Designing a minibinder against Cmr5

The target is the bacterial CRISPR type III-B protein Cmr5: MAETTNDSAQTLDQRRANHAWNAVQRAKQKQDQHERQDPKKFGGQVKKLPTRILAAGLGQALAFLKAKDYAPGLLAELSDWIKTRIPPRKGEPDDLLERIIQGNSDFLRRATDEVLAYLVWLNRFAEAEGLTEGEES

The starting design is a 79-residue minibinder: NEDFTEEELTYFAVAALKEVEENGLEAAKEKYMGAFEESIRRKMAGEPSEDIEDMIEITRNSLEALGPVVERRKREANQ

Predicted starting complex, target first:
């Protein structure tokens, strides 16, 4: 396992921003007829997700996002960031929703706080890249 | 809307259980009901509907998921 976290080089918030920037760039670059990677769907869901989390909790918000399949890339990015920030223990799944389902309320609370902080940066960059406008039906 | 798979319905139910474990049943119910009622108010006021419809659906699903959570906790308390 290659662990390369270097706290002296970046703060936590800088790491959130860096991951979020790359996530937005990946969303912009994923255009494939068969995968249906629409950057504006990614941006639209990023814009809406904080309100859903605050209204219904992280678990409900992610279960809804998964069931509707609006932006599978967003779920993947959230899972990856949380995996980086709160690594799964041996035997635990990598997928964030599965970790919420299988984990305890302490994990749910920690993951919720971290996802909300990360979404601040995702929103900023998605808006800057024009991904949160014109998202419609 | 409404053709969620059995797996998806299970996710909703377990997610509601985790929310109840974290915040308590009454707090979860108040949160979901408040958000649902606010979303209905926004719709009736004629605000743009895209996010409102999803908010209505997610908060309704969350409220519906509390039923099984209540019944499960009653069974577990009796065992």
């Amino acid at each position: 396992m290659a662990e390369t976290t270097n706290d002296s080089a970046q703060t936590l918030d800088q790491r959130r921003a860096n991951h979020a920037w790359n996530a937005v760039q990946r969303a912009k670059q994923k255009q494939d007829q068969h995968e249906r990677q629409d950057p504006k769907k990614f941006g639209g869901q990023v814009k809406k997700l904080p309100t859903r989390i605050l209204a219904a909790g992280l678990g409900q918000a992610l279960a809804f996002l998964k069931a509707k399949d609006y932006a599978p890339g967003l779920l993947a990015e959230l899972s990856d960031w949380i995996k980086t920030r709160i690594p799964p223990r041996k035997g635990e799944p990598d997928d964030l929703l599965e970790r919420i389902i299988q984990g305890n309320s302490d994990f749910l609370r920690r993951a919720t706080d971290e996802v909300l902080a990360y979404l601040v940066w995702l929103n900023r960059f998605a808006e800057a890249e024009g991904l949160t406008e014109g998202e419609e039906s | 809307n409404e053709d969620f798979t059995e797996e998806e319905l299970t996710y909703f139910a377990v997610a509601a259980l985790k929310e109840v474990e974290e915040n308590g049943l009454e707090a979860a119910k108040e949160k979901y009901m408040g958000a649902f009622e606010e979303s209905i108010r926004r719709k009736m006021a004629g605000e743009p509907s895209e996010d409102i419809e999803d908010m209505i659906e997610i908060t309704r699903n969350s409220l519906e998921a509390l039923g099984p959570v209540v019944e499960r906790r009653k069974r577990e308390a009796n065992q």

The site is mostly helical. Target Ala55, Ala56, Gln60 and Phe64 lie mid-interface, with Lys48, Arg52 and Lys68 facing binder helix 3, and Glu98, Ile101, Ser105 and Arg109 facing helix 1. However plausible, the structures and binding effects here are computed, not measured. Each trial is compared with the working design, the best so far, and replacements carry forward only if they improve on it.

1. Q: What does E19Q do in helix 1? A: Predicted binding is reduced. Binder Glu19 only grazes target Ala56, Gly57 and Leu108, and glutamine does much the same, also brushing Leu58. Binder Glu22 loses its hydrogen bond to target Ser105, so the cost may be indirect.

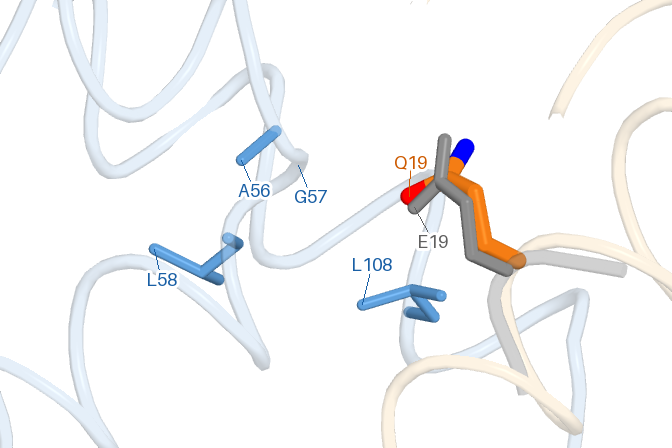
E19Q, old side chain gray and new orange, with target Ala56, Gly57, Leu58 and Leu108 in blue. Each close-up shows one of several predicted models, with close polar atoms joined by dashes; the text counts only contacts that most of the models share.

2. Q: How does F12L, in helix 1, fare? A: The modelled interface deteriorates. Leucine keeps the backbone hydrogen bond to target Gln60 and the contact with Ala63, but loses Phe64. The larger aromatic ring probably spans a surface that leucine cannot.

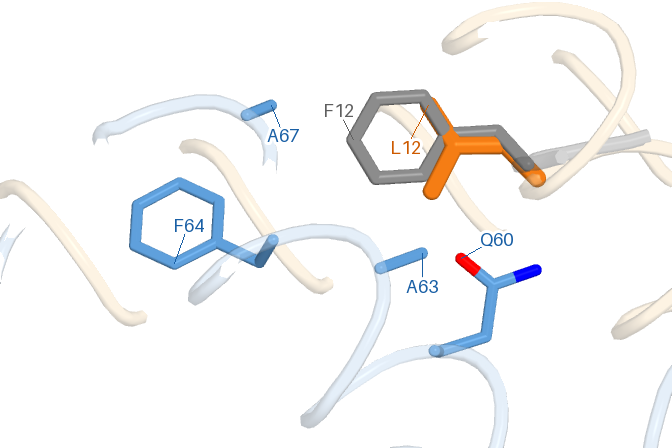
F12L beside target Gln60, Ala63 and Phe64.

3. Q: What follows from D54Q in helix 3? A: It is predicted to weaken binding. Binder Asp54 forms a salt bridge with target Arg52 and a hydrogen bond with Tyr70. Glutamine still touches both, but drops the Tyr70 bond and offers Arg52 a neutral hydrogen bond, likely a poor substitute for a charge pair.

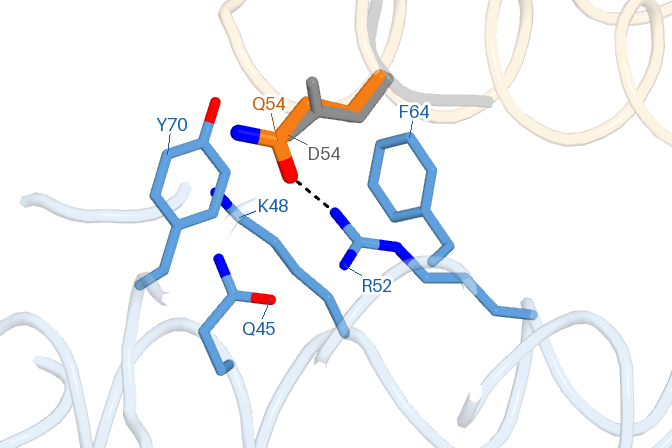
D54Q with target Arg52, Phe64 and Tyr70.

4. Q: What about Y32V in helix 2? A: The predicted effect is negative. Binder Tyr32 rests against target Ala56, whereas valine merely skims Ala55. A short side chain apparently cannot reach far enough to cover these small alanines.

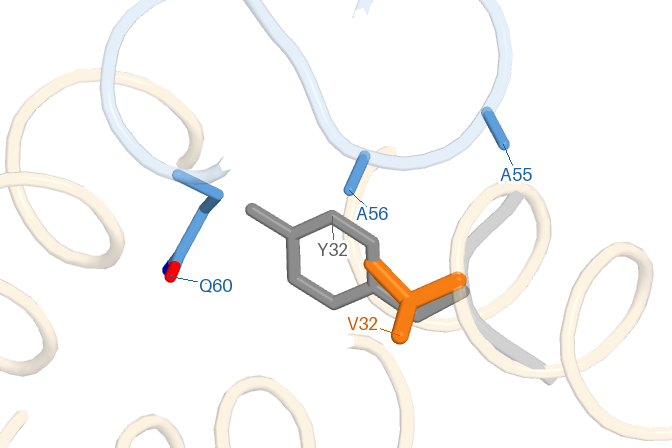
Y32V near target Ala55, Ala56 and Gln60.

5. Q: How does E2D/E57F affect the complex? A: The pair is computed to be unfavorable. Binder loop position 2 has no lasting target contact either way. In helix 3, Phe57 stays against target Phe64 but gives up glutamate's salt bridge to Lys68, and hydrogen bonds to target Ser105 and Tyr70 disappear elsewhere. The lost bridge is a plausible cause, though neither replacement is tested alone.

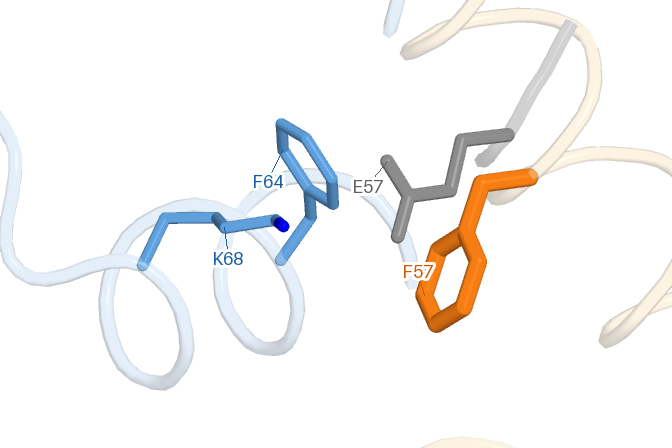
E57F beside target Phe64 and Lys68.

6. Q: What does E19V do in helix 1? A: Predicted binding is greatly reduced. Valine brushes only target Ala56. Binder Lys31 and Tyr32 gain hydrogen bonds to the target backbone, but Glu22 again loses its bond to target Ser105. With trial 1, this suggests that glutamate's charge matters, although the contacts do not explain so large a drop.

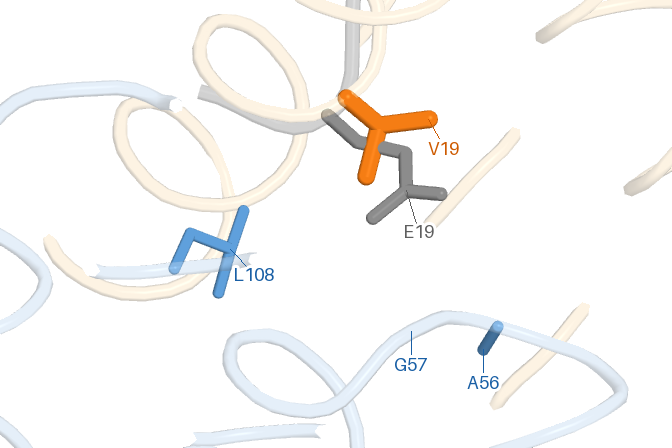
E19V with target Ala56, Gly57 and Leu108.

7. Q: What comes of A16K in helix 1? A: The modelled interface deteriorates. Alanine hardly reaches target Gln60, while lysine hydrogen-bonds to it and to the Ala56 backbone. Other contacts shift: binder Phe12, Tyr32 and Ser62 gain packing, while Tyr11 and Ala15 lose some. Accommodating the long side chain may cost more than its bonds return.

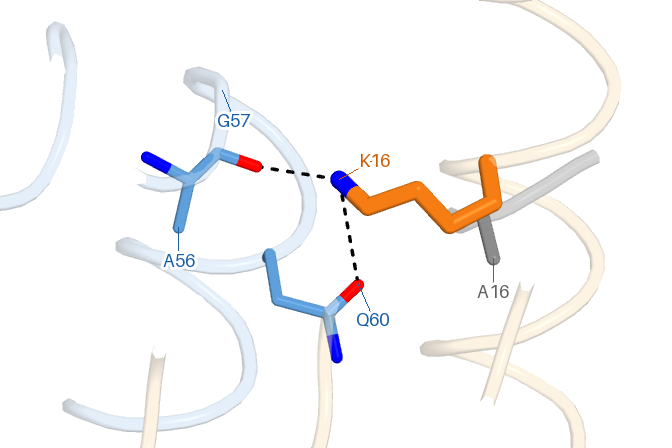
A16K near target Ala56, Gly57 and Gln60.

8. Q: How does V14I/D51Y fare? A: The predicted effect is strongly negative. In the working design, Val14 in helix 1 touches target Ile101, and Asp51 in helix 3 pairs with target Arg52 beside Lys48. The variant cannot be placed reliably. Putting a bulky neutral ring by those positive residues may be responsible, but the replacements are not separated.

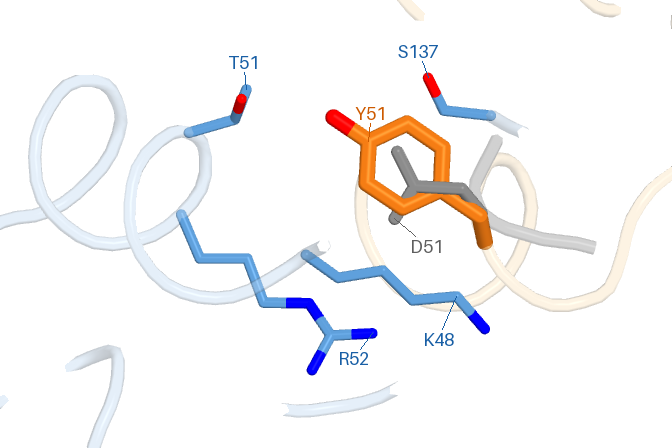
D51Y with target Lys48, Thr51 and Arg52.

9. Q: What is the effect of K18T/S62H? A: It is predicted to weaken binding sharply. Binder Lys18, in helix 1, lies against target Ile101 and bonds to the Gly103 backbone; binder Ser62, in helix 3, bonds to target Gln60. No dependable arrangement emerges for the variant. Threonine may be too short, histidine too large, or both.

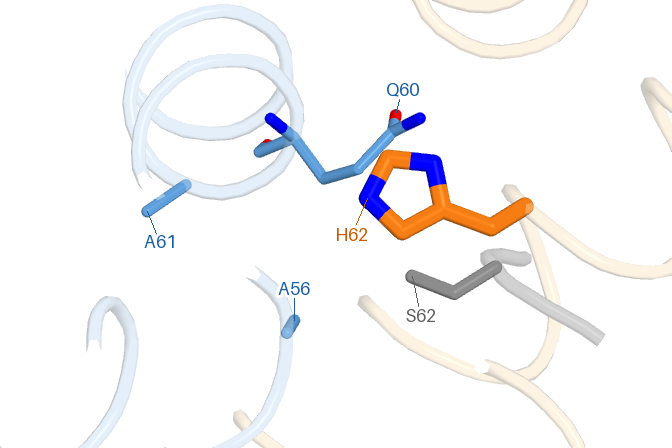
S62H near target Ala56, Gln60 and Ala61.

10. Q: What happens with F12L/K29M? A: Predicted binding is reduced. Binder position 29, in helix 2, makes no steady contact before or after. Leu12 now leans on target Gln60 but again misses Phe64, and the bond to target Ser105 is lost. This agrees with trial 2, where F12L alone is unfavorable.

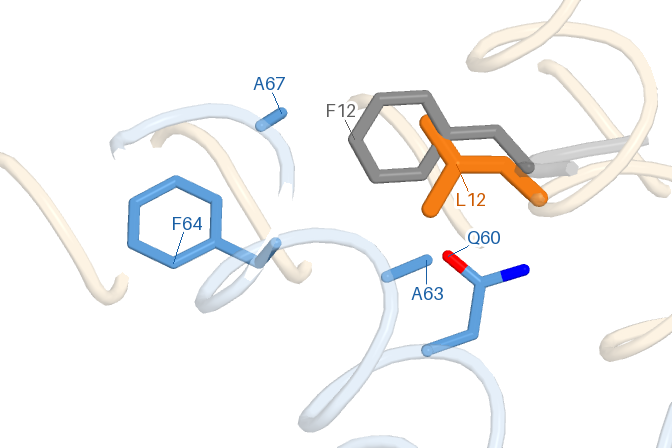
F12L with target Gln60, Ala63, Phe64 and Ala67.

11. Q: What does S62T do in helix 3? A: The modelled interface deteriorates severely. Threonine still touches target Gln60 but lacks serine's hydrogen bond to it. Binder Ala15 also loses contact with target Gln60, and binder Asp54 with target Tyr70. The spot seems too tight for even an added methyl group.

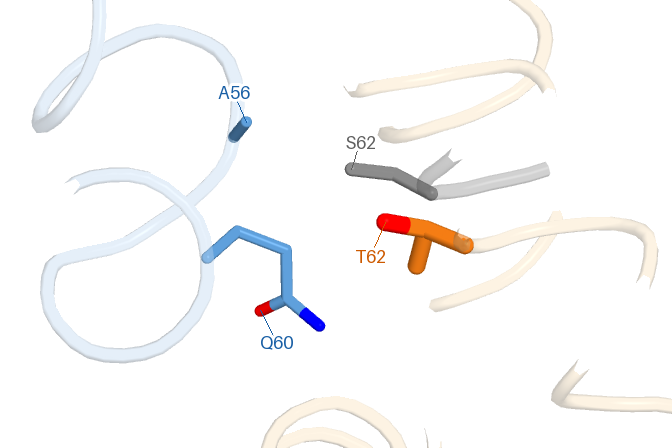
S62T beside target Ala56 and Gln60.

12. Q: How does E50N/I58F, in helix 3, turn out? A: It is computed to be highly unfavorable. Binder Glu50 pairs with target Lys48, though near the like-charged Glu136, and binder Ile58 nestles against target Arg52 and Phe64. The variant's placement is uncertain, so contacts cannot distinguish a lost charge pair from crowding by the ring.

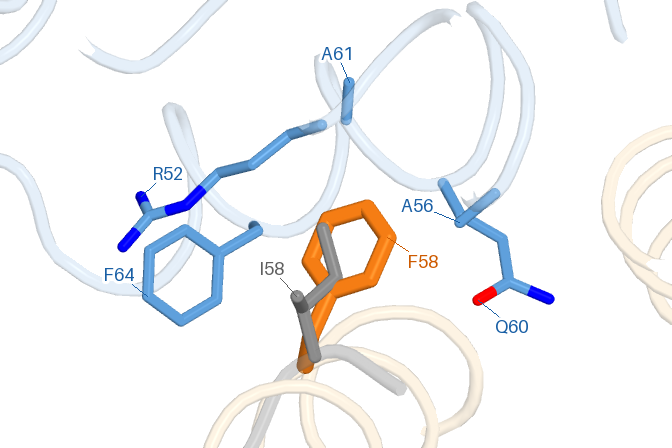
I58F among target Arg52, Ala56, Gln60 and Phe64.

13. Q: What about K18Q/A35V? A: The predicted effect is negative. Binder Gln18 bonds to the backbone of target Ile100 and Gly103 but lacks lysine's packing against Ile101. Binder position 35, in helix 2, touches target Ala55 either way. Contacts with target Ser105 and Thr51 are lost elsewhere, and either replacement could be responsible.

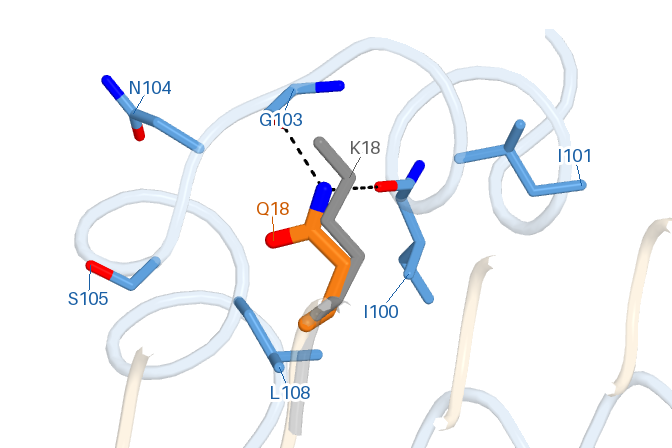
K18Q with target Ile100, Ile101, Gly103 and Ser105.

14. Q: What follows from V14L in helix 1? A: Predicted binding is improved. Leucine, like valine, sits against target Ile101, and binder Lys18 gains contact with target Ile100 and a hydrogen bond to the Ile101 backbone. The longer hydrophobic side chain may seat this stretch of helix better. V14L joins the working design.

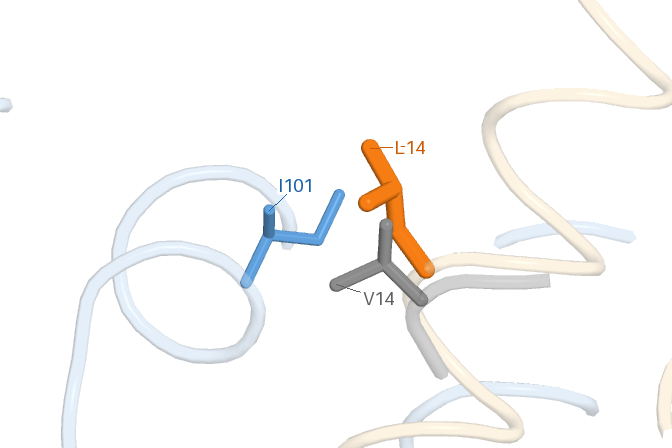
V14L beside target Ile101.

15. Q: What does E22D do in helix 1? A: It is predicted to weaken binding greatly. Binder Glu22 now has a hydrogen bond to target Ser105 and a salt bridge to Arg109. Aspartate touches Ser105 but makes neither, and binder Tyr11 loses hold of target Glu98. Since the charge is the same, shorter reach is the likely problem.

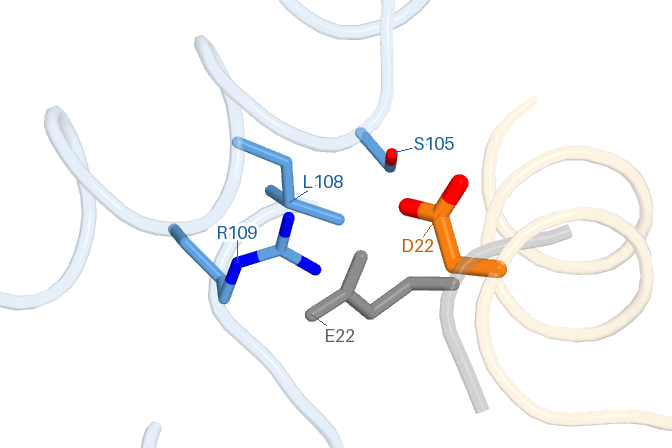
E22D with target Ser105, Leu108 and Arg109.

16. Q: How does F4V/A16Y fare? A: Predicted binding is much reduced. Binder Phe4, in the opening loop, covers target Ala67 and Lys68, while binder Ala16 just reaches target Gln60. The variant yields no trustworthy complex. Lost coverage at position 4 and excess bulk at 16 are both possible, the latter echoing trial 7.

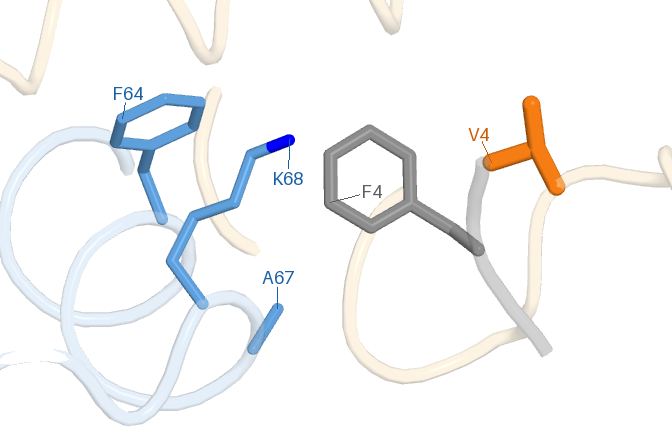
F4V laid onto the earlier design's pose, with target Phe64, Ala67 and Lys68.

17. Q: What happens with Y11K/I58L? A: The modelled interface improves greatly. In helix 1, Tyr11 lies across target Lys66, Leu97, Glu98 and Ile101, hydrogen-bonding to Glu98; lysine trades all this for a salt bridge to Glu98. In helix 3, Ile58 at this stage touches target Ala56 and Phe64, and leucine adds Arg52 and Gln60, while binder Ala15 loses its Gln60 contact. Charge pairing, a better-fitting shape or both may explain the gain. Both replacements enter the working design.

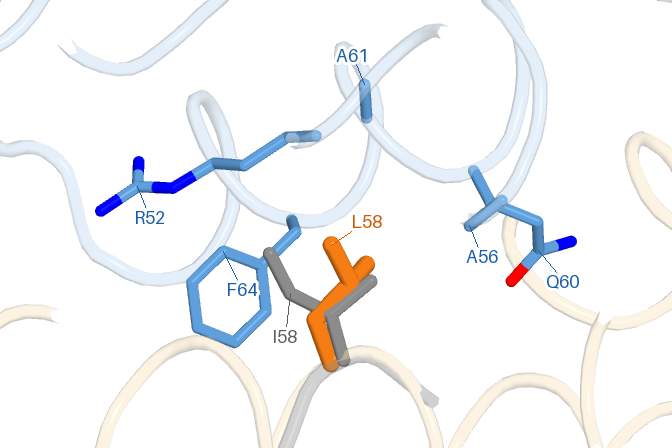
I58L among target Arg52, Ala56, Gln60 and Phe64.

18. Q: What is the effect of E22K/M55F? A: The pair is computed to be strongly unfavorable. Binder Glu22 engages target Ser105 and Arg109, and binder Met55, in helix 3, lies along target Arg52. The variant cannot be positioned with confidence. Lysine could repel Arg109 and the rigid ring could crowd Arg52, but their shares are unknown.

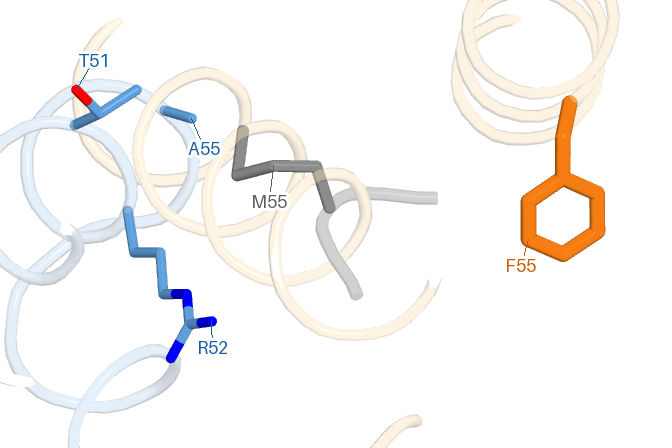
M55F laid onto the earlier design's pose, with target Thr51, Arg52 and Ala55.

The best design overall carries Y11K/V14L/I58L, with predicted binding greatly improved over the start: NEDFTEEELTKFALAALKEVEENGLEAAKEKYMGAFEESIRRKMAGEPSEDIEDMIELTRNSLEALGPVVERRKREANQ

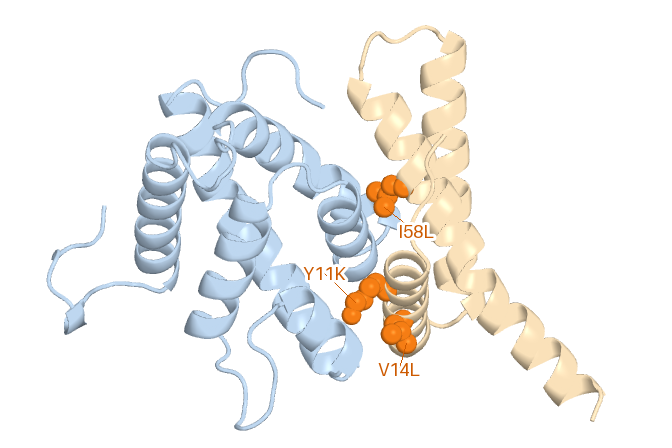
The final complex, target pale blue and binder pale orange, with Y11K/V14L/I58L as orange spheres.

Against Cmr5, the predictions favor a hydrophobic center bordered by matched charges. At the center, binder Phe12 and Leu58 meet target Phe64, binder Tyr32 covers target Ala56, and a small Ser62 hydrogen-bonds to target Gln60. Along helix 1, leucine at 14 and a long lysine at 18 suit the surface around target Ile101. Binder Asp51 and Asp54 pair with target Arg52, and binder Glu57, Glu22 and Lys11 with target Lys68, Arg109 and Glu98, respectively. Lys11 and Leu58 are supported only as a pair.

The predictions also favor keeping binder Glu19 despite its faint contacts. They argue against shortening binder positions 12, 22 or 32, neutralizing 54, or enlarging 16 or 62. Aromatic rings at 51, 55, 57 and 58 look risky too, though each appears only alongside another replacement.